Designing a minibinder against an antibiotic biosynthesis monooxygenase

The surface of interest on this target, an antibiotic biosynthesis monooxygenase from a Betaproteobacteria bacterium, is a region where helices lie beside β-strands and a connecting loop. It mixes aliphatic and aromatic side chains with polar and charged ones. The binder is an 80-residue miniprotein built around two helices.

Target sequence: MIIFSLSVVVPKSRRGDLLHTVGALLGPTRVVPGCTGCRLYTDYENLNAFTLVEEWTSQAALDQHLASDAYKTLVGAIELSAEPPRVQFDTVAERAGLEVFAAARR

Starting binder sequence: MSEEEEFEEIKRLLWERYAELRRVKRSIKRFVRENPGMDPELRKEFERILDILIDLMFFFISRYFEASRRLDEERRRKRQ

Co-folded model of the target and the binder:
Amino acid sequence: MIIFSLSVVVPKSRRGDLLHTVGALLGPTRVVPGCTGCRLYTDYENLNAFTLVEEWTSQAALDQHLASDAYKTLVGAIELSAEPPRVQFDTVAERAGLEVFAAARR
Amino acid sequence: MSEEEEFEEIKRLLWERYAELRRVKRSIKRFVRENPGMDPELRKEFERILDILIDLMFFFISRYFEASRRLDEERRRKRQ
Repeated sequence: MIIFSLSVVVPKSRRGDLLHTVGALLGPTRVVPGCTGCRLYTDYENLNAFTLVEEWTSQAALDQHLASDAYKTLVGAIELSAEPPRVQFDTVAERAGLEVFAAARR
Repeated sequence: MSEEEEFEEIKRLLWERYAELRRVKRSIKRFVRENPGMDPELRKEFERILDILIDLMFFFISRYFEASRRLDEERRRKRQ
């Protein structure tokens, strides 16, 4: 599983543009084969900082997505950024759930 | 200079060129918008320059994504 993360910090005056641009991407991305999640977050301590997080079953599925028209939307979001965007790709080696709480208490 | 430091420097360089081109593009768009009566041939030349700037910006940001991907791969390699 691959996690793709894009973080931008936009000027206050551009928050609406960012939300419109990336918000329009969320639904279409969720139905792309291989996408298991797509969410946009804001930082509670900085409402101008946004992070798009996408979860993919494989690198191939993510690569196809990034080669599609979605790339143009991501570039549009970057155009609004006042700072260098943070772009991150994580390969998930292990995913665990609530069972970790029980193990930690032993 | 480590490979990680090289990729960070490459990312910084790519972003700086992107931001410079973005400033030029925004300046030209503003000028065209603020001068609706300009000579139509001159306006057409500015529109062509805007298209070129958009292509250049796509080049730099594409390389920024690639450099970010390589940096993440290098960091994973060093942790192993």

All structures and binding effects described here come from computation, not from measurement. Every mutation is in the binder. Each candidate is made from the best design so far, called the incumbent, and is compared with it. The first incumbent is the starting design, for which no placement on the target can be modelled with confidence.

Candidate 1. Mutating arginine 26 to histidine and phenylalanine 65 to asparagine is predicted to be roughly binding-neutral. The first mutation removes most of a positive charge from the binder's first helix, and the second puts a small polar amide in place of an aromatic ring on its second helix. Neither design settles reliably on the target, so there are no contacts to compare. The starting design remains the incumbent.

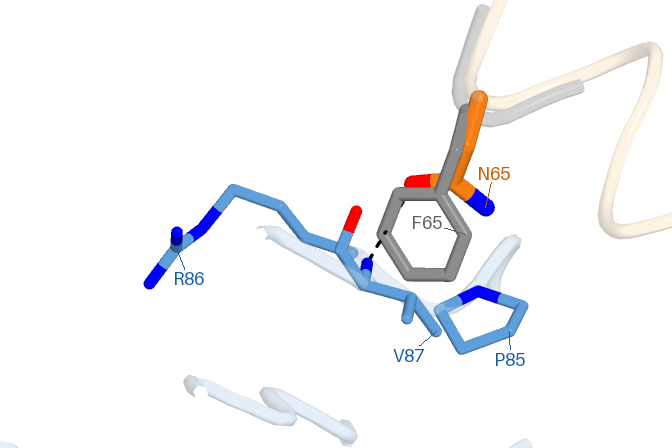
Phenylalanine 65 to asparagine near target Pro85, Arg86 and Val87, with the old binder laid onto the new pose, the old side chain in gray, the new one in orange and target residues in blue. Here and below, any dashes link polar atoms that lie close in one sampled model; the text follows the consensus of the predictions, so the two can differ.

Candidate 2. Carrying aspartate 72 to histidine, the modelled complex appears about as stable as the incumbent's. A short acidic side chain on the second helix becomes a larger, mostly neutral ring. The binder's placement stays uncertain, which suggests that removing this charge is not enough to define an interface. The mutation is dropped.

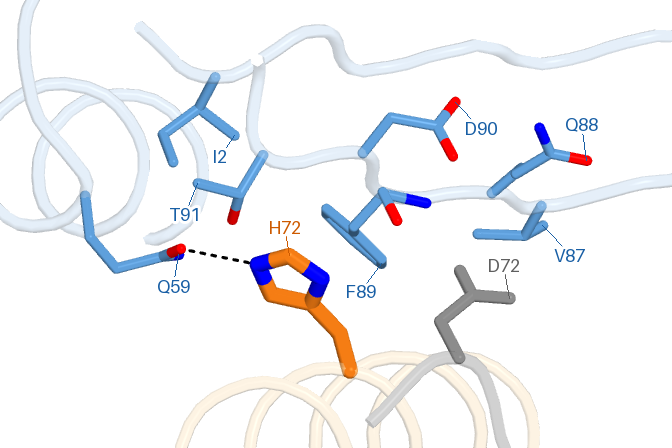
Aspartate 72 to histidine, shown with target residues including Gln59, Val87, Phe89 and Thr91.

Candidate 3. Predicted binding after arginine 22 to tyrosine and isoleucine 61 to glutamate is weaker. The first helix loses a flexible cation, and the second gains an acid where it had a hydrophobic side chain. With no dependable model of either complex, the loss cannot be traced to one mutation. Neither is kept.

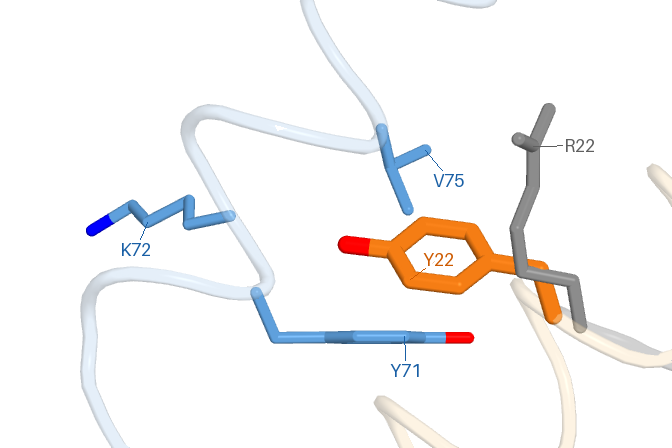
Arginine 22 to tyrosine near target Tyr71, Lys72 and Val75, with the old binder laid onto the new pose.

Candidate 4. The computed effect of tryptophan 15 to valine and lysine 25 to arginine on binding is detrimental. Arginine preserves the charge at position 25, whereas valine offers far less surface than tryptophan and is less suited to a helix. That makes position 15 the more drastic change, but no reliable contacts confirm it as the cause. The incumbent stands.

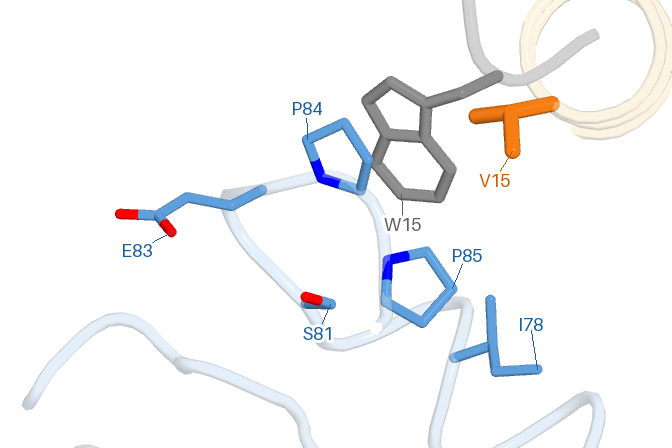
Tryptophan 15 to valine, shown with target Ile78, Ser81, Glu83, Pro84 and Pro85.

Candidate 5. The expected effect of arginine 22 to lysine and lysine 25 to leucine on binding, judged against the incumbent, is a reduction. Together they strip a positive charge and some hydrogen-bonding capacity from neighboring turns of the first helix. The binder still has no well-defined position, so what these groups might touch is unclear. Both mutations are discarded.

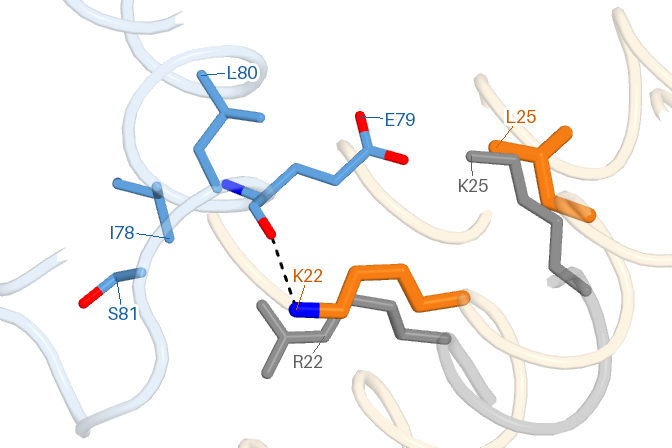
Arginine 22 to lysine and lysine 25 to leucine, shown with target Ile78, Glu79, Leu80 and Ser81.

Candidate 6. Predicted binding to the target after tyrosine 64 to phenylalanine: reduced. This mutation removes only a hydroxyl from the second helix and leaves the ring in place. One can infer that the hydroxyl is useful, although the models are too uncertain to show a partner for it. The binder keeps Tyr64.

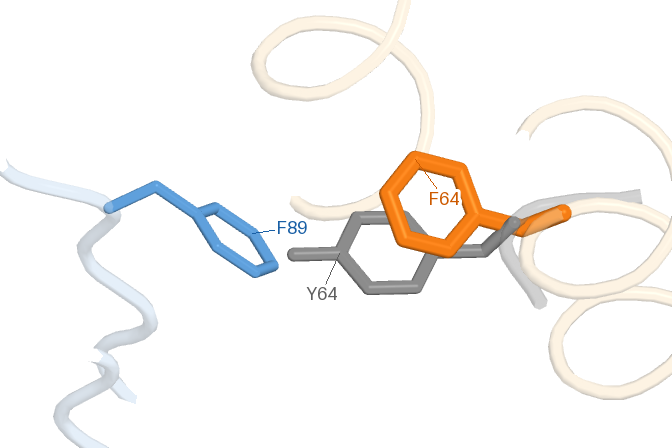
Tyrosine 64 to phenylalanine near target Phe89, with the old binder laid onto the new pose.

Candidate 7. Mutating tyrosine 18 to tryptophan and tyrosine 64 to phenylalanine is a predicted loss for binding. A larger ring on the first helix does not make up for the mutation at position 64, which is already unfavorable alone. The interface remains unresolved, and the tryptophan's own contribution is unclear. The starting design is retained.

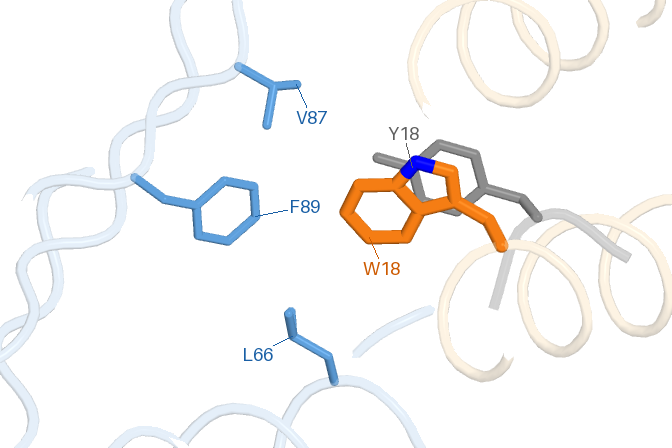
Tyrosine 18 to tryptophan near target Leu66, Val87 and Phe89, with the old binder laid onto the new pose.

Candidate 8. Carrying phenylalanine 65 to tyrosine and arginine 69 to histidine, the modelled complex appears less stable than the incumbent's. Position 65 stays aromatic and gains a hydroxyl, while position 69, a turn along the helix, loses reach and most of its charge. There are no trustworthy contacts to explain the decline, and neither mutation goes forward.

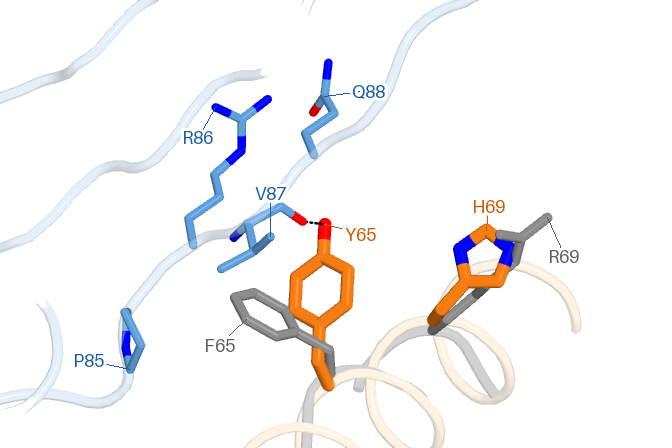
Phenylalanine 65 to tyrosine and arginine 69 to histidine near target Pro85, Arg86, Val87 and Gln88, with the old binder laid onto the new pose.

Candidate 9. Predicted binding after isoleucine 61 to leucine and arginine 69 to tryptophan is about the same. One mutation rearranges a hydrophobic side chain, and the other swaps a charge for a large ring. They could each be neutral or could offset one another, and the binder's placement is too uncertain to tell. The incumbent is unchanged.

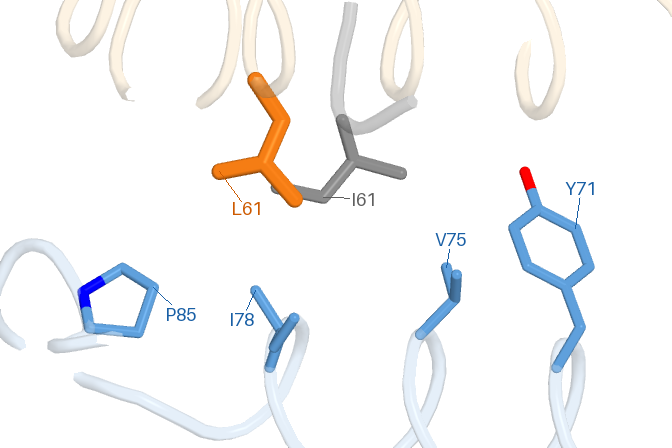
Isoleucine 61 to leucine, shown with target Tyr71, Val75, Ile78 and Pro85.

Candidate 10. The computed effect of phenylalanine 65 to methionine on binding is favorable. For the first time the binder takes up a well-defined position, with its Met65 nestled against target Phe4 and Val87 on the strands and Tyr71 on a helix. A flexible hydrophobic chain plausibly fits between these residues better than a rigid ring or a short polar group. That reading agrees with the earlier candidates carrying tyrosine and asparagine here, though each has a second mutation. The Met65 design becomes the incumbent.

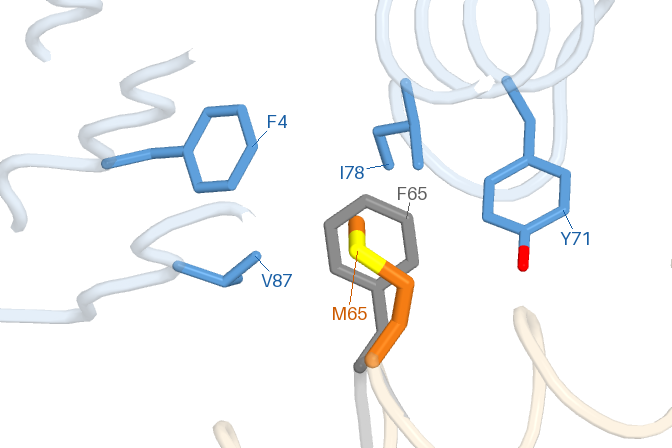
Phenylalanine 65 to methionine, shown with target Phe4, Tyr71, Ile78 and Val87.

Candidate 11. The expected effect of arginine 22 to glutamate and tyrosine 64 to glutamate on binding, judged against the incumbent, is a large reduction. In the incumbent, binder Arg22 hydrogen-bonds to the backbone of target Glu79 and Ser81, while binder Tyr64 lies against target Pro85 and hydrogen-bonds to its backbone. With the glutamates, the binder no longer docks reliably. A carboxylate cannot donate hydrogen bonds to backbone carbonyls, and at position 22 it may also be repelled by target Glu79. Either mutation could be responsible, and both are rejected.

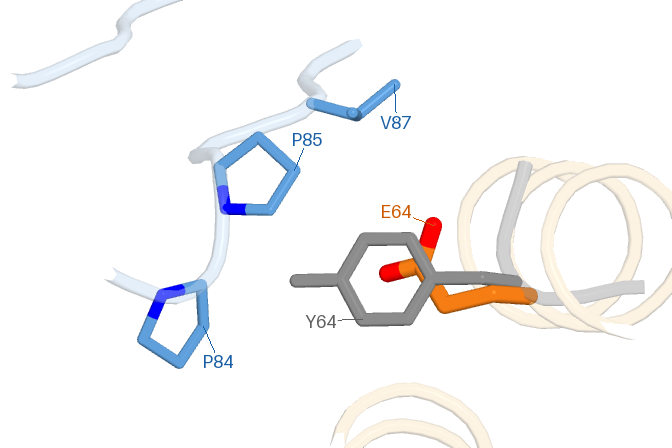
Tyrosine 64 to glutamate near target Pro84, Pro85 and Val87, with the variant laid onto the earlier design's pose.

Candidate 12. Predicted binding to the target after isoleucine 61 to methionine and aspartate 72 to serine: improved. Binder Met61 keeps the isoleucine's contacts with target Val75 and Ile78 and also reaches Pro85. Binder Ser72, like the aspartate, touches target Phe89 and hydrogen-bonds to its backbone. Elsewhere, binder Arg22 and Met57 now rest against target Glu79, and binder Tyr18 hydrogen-bonds to that residue's backbone, while binder Phe58 and Ser62 lose their hold on target Tyr71. Methionine's longer reach may help, as may removing a charge beside an aromatic ring, but the effects cannot be separated. Both mutations enter the incumbent.

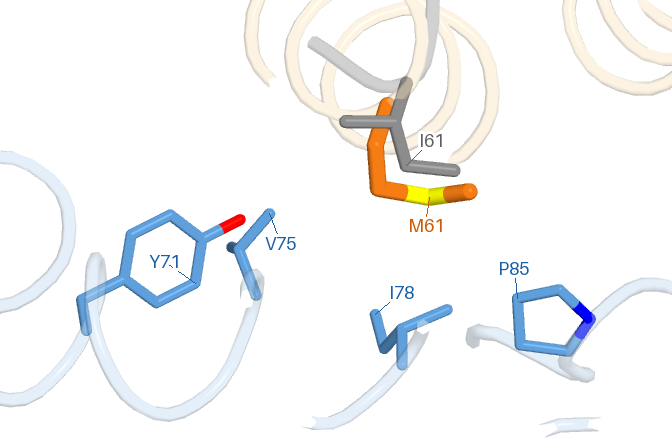
Isoleucine 61 to methionine, shown with target Tyr71, Val75, Ile78 and Pro85.

Candidate 13. Mutating tyrosine 18 to phenylalanine and serine 62 to threonine is a large predicted gain for binding. Binder position 18 trades its hydrogen bond to the backbone of target Glu79 for close packing with Val75, Ile78 and Glu79. Binder Ser62 has no lasting contact, whereas Thr62 hydrogen-bonds to target Tyr71 through both backbone and side chain. Binder Phe58 regains target Tyr71 and binder Arg69 reaches target Gln59, although binder Met61 leaves target Pro85. The unsubstituted ring probably suits the hydrophobic face of the target helix, and threonine's methyl may help orient its hydroxyl. The pair shares the credit and is carried into the new incumbent.

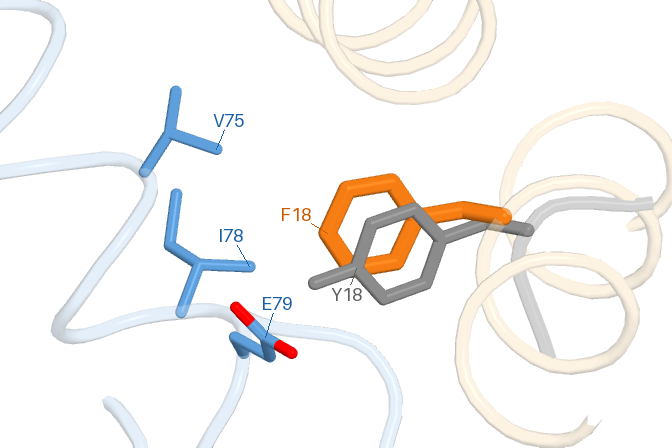
Tyrosine 18 to phenylalanine, shown with target Val75, Ile78 and Glu79.

Candidate 14. Carrying threonine 62 to methionine and arginine 69 to lysine, the modelled complex appears much less stable than the incumbent's. Binder Met62 only grazes target Tyr71, and the threonine's hydrogen bonding is gone. Binder Lys69 still touches target Phe89 but lacks the arginine's contact with Gln59 and its salt bridge to Asp63. Keeping the charge is apparently not enough to keep that bridge, perhaps because lysine is shorter and has a smaller head group. A renewed contact between binder Met65 and target Tyr71 does not compensate, and the pair is dropped.

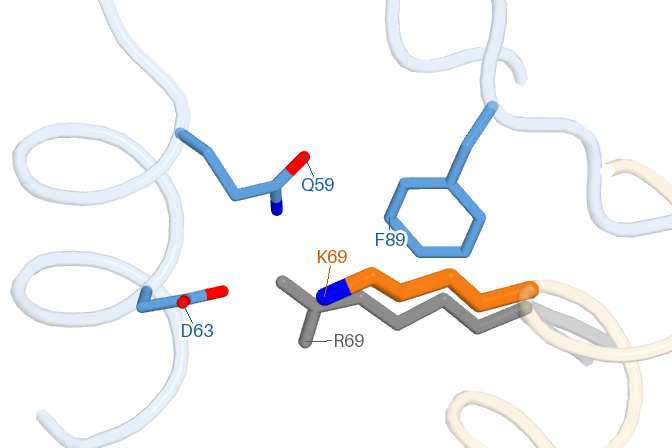
Arginine 69 to lysine, shown with target Gln59, Asp63 and Phe89.

Candidate 15. Predicted binding after methionine 57 to leucine and glutamate 73 to glutamine is much weaker. Binder Met57 leans on target Glu79, a contact that the shorter, branched leucine does not sustain. Binder position 73 has no persistent contact in either form. Binder Phe18 also slips off target Val75, and binder Arg69 off target Gln59. The contacts point toward position 57, but an indirect effect of the lost charge at 73 cannot be excluded. The incumbent stands.

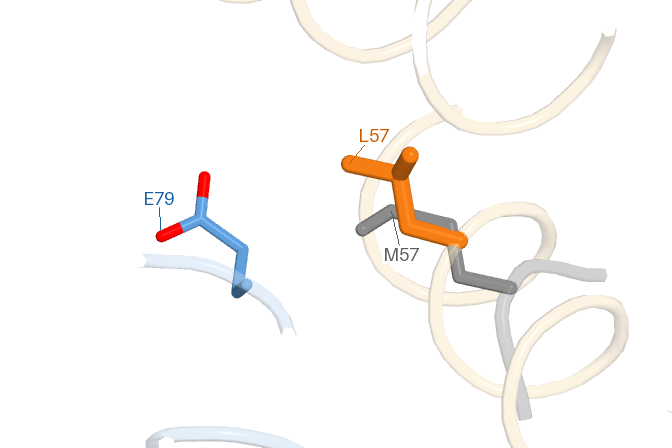
Methionine 57 to leucine, shown with target Glu79.

Candidate 16. The computed effect of phenylalanine 18 to tyrosine and lysine 25 to leucine on binding is strongly detrimental. In the incumbent, binder Phe18 covers target Val75, Ile78 and Glu79, and binder Lys25 forms a salt bridge with that same glutamate. The candidate has no dependable placement. Leucine cannot pair with the acid, and tyrosine returns a hydroxyl to a largely hydrophobic contact. Earlier incumbents dock with Tyr18, so the hydroxyl alone is unlikely to explain the collapse. Neither mutation is kept.

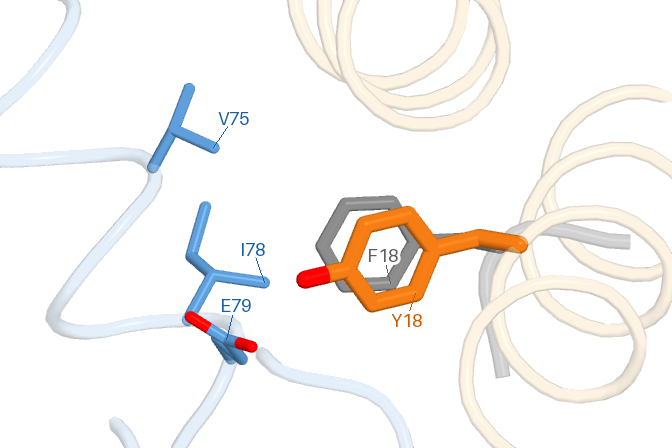
Phenylalanine 18 to tyrosine, shown with target Val75, Ile78 and Glu79.

Candidate 17. The expected effect of phenylalanine 18 to tryptophan and phenylalanine 58 to tyrosine on binding, judged against the incumbent, is a large reduction. Binder Trp18 holds target Ile78 and Glu79 but loses Val75, and binder Tyr58 holds target Lys72 and Val75 but loses Tyr71. Binder Thr62 stops hydrogen-bonding to target Tyr71, and binder Arg69 leaves target Gln59. A new salt bridge from binder Arg26 to target Glu79 and a contact from binder Met65 to target Tyr71 do not offset this. The enlarged rings may shift the binder along the target helix. Both are rejected.

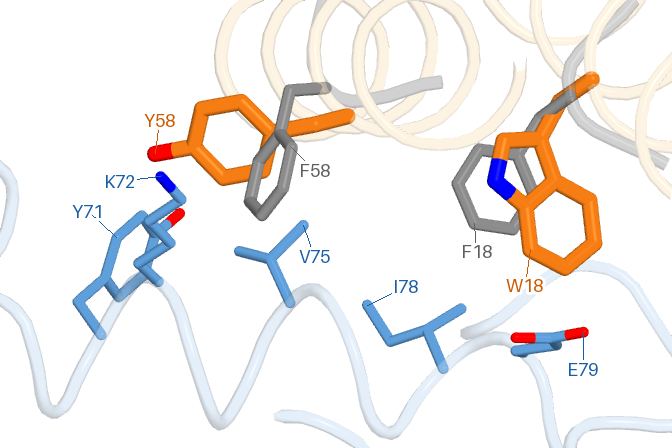
Phenylalanine 18 to tryptophan and phenylalanine 58 to tyrosine, shown with target Tyr71, Lys72, Val75, Ile78 and Glu79.

Candidate 18. Predicted binding to the target after phenylalanine 18 to valine and tyrosine 64 to histidine: greatly reduced. The incumbent's Phe18 spans target Val75, Ile78 and Glu79, while its Tyr64 rests on target Pro85 and Val87 and hydrogen-bonds to the proline's backbone. After the mutations, the docking becomes uncertain. Valine probably covers too little surface, and histidine may be too short to stand in for tyrosine, though their shares of the loss are unknown. The incumbent is retained.

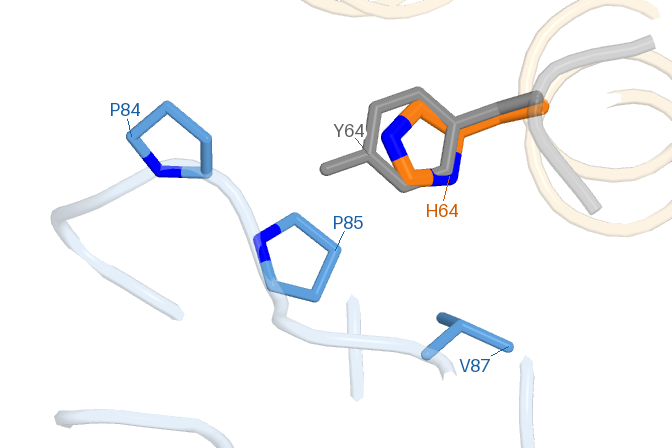
Tyrosine 64 to histidine, shown with target Pro84, Pro85 and Val87.

Candidate 19. Mutating phenylalanine 58 to threonine is a predicted loss for binding. Binder Phe58 lies across target Tyr71, Lys72 and Val75, whereas the threonine reaches only Tyr71. Binder Met65 picks up target Tyr71, but that is not enough. Since this mutation is made alone, it supports the inference that position 58 needs a broad hydrophobic surface. Phe58 stays.

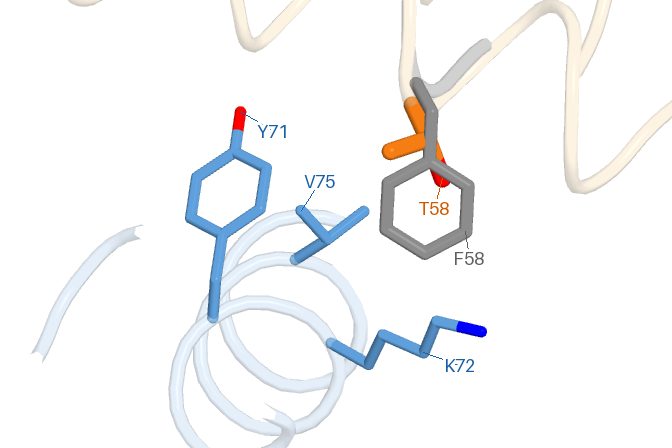
Phenylalanine 58 to threonine, shown with target Tyr71, Lys72 and Val75.

The best design overall is candidate 13. It differs from the start by tyrosine 18 to phenylalanine, isoleucine 61 to methionine, serine 62 to threonine, phenylalanine 65 to methionine and aspartate 72 to serine. It is predicted to bind far better than the starting design, and its interface is modelled with confidence.

Final binder sequence: MSEEEEFEEIKRLLWERFAELRRVKRSIKRFVRENPGMDPELRKEFERILDILIDLMFFFMTRYMEASRRLSEERRRKRQ

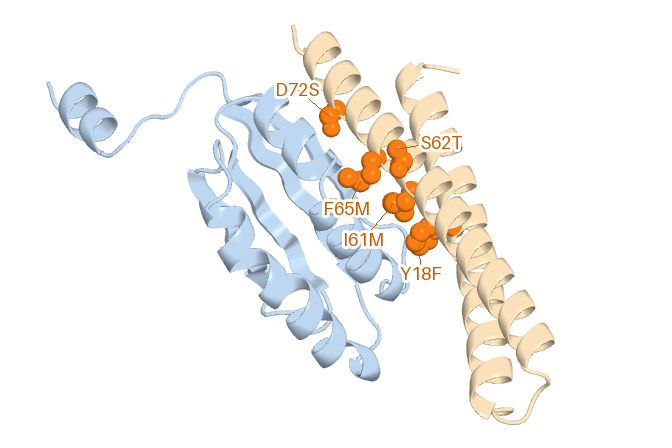
The whole final complex, with the target in pale blue, the binder in pale orange and the side chains that differ from the start as orange spheres.

The predictions favor a binder that covers the target's Tyr71 to Glu79 helix and the neighboring strands with closely fitted hydrophobic side chains. Phenylalanines at binder positions 18 and 58 and methionine at 61 meet the helix around target Val75, and threonine at 62 hydrogen-bonds to target Tyr71. Flexible methionine at 65 fits against target Phe4 and Val87, and is the only gain shown by a mutation made alone. Along the target's loop, binder Trp15 covers Glu83, Pro84 and Pro85, while position 64 favors tyrosine, whose ring and hydroxyl together engage Pro85.

Around this core, the models favor positive charges and hydrogen-bond donors. Binder Arg22, Lys25 and Arg26 engage the side chain or backbone of target Glu79, with binder Met57 alongside, although Arg26 also sits near the like charge of target Arg14. At the other end, binder Arg69 bridges to target Asp63, and binder Ser68 and Ser72 lie against target Val87 and Phe89 respectively.

The predictions argue against shrinking the ring at binder position 58 or removing the hydroxyl at 64. On the weaker evidence of paired mutations, they also disfavor acids at 22 and 64, loss of the charge at 25, larger rings at 18 and 58, a small side chain at 18, and methionine at 62. Even conservative swaps, such as leucine at 57 or lysine at 69, give up modelled contacts, so the favored side chains match this surface in length and shape as well as in chemistry.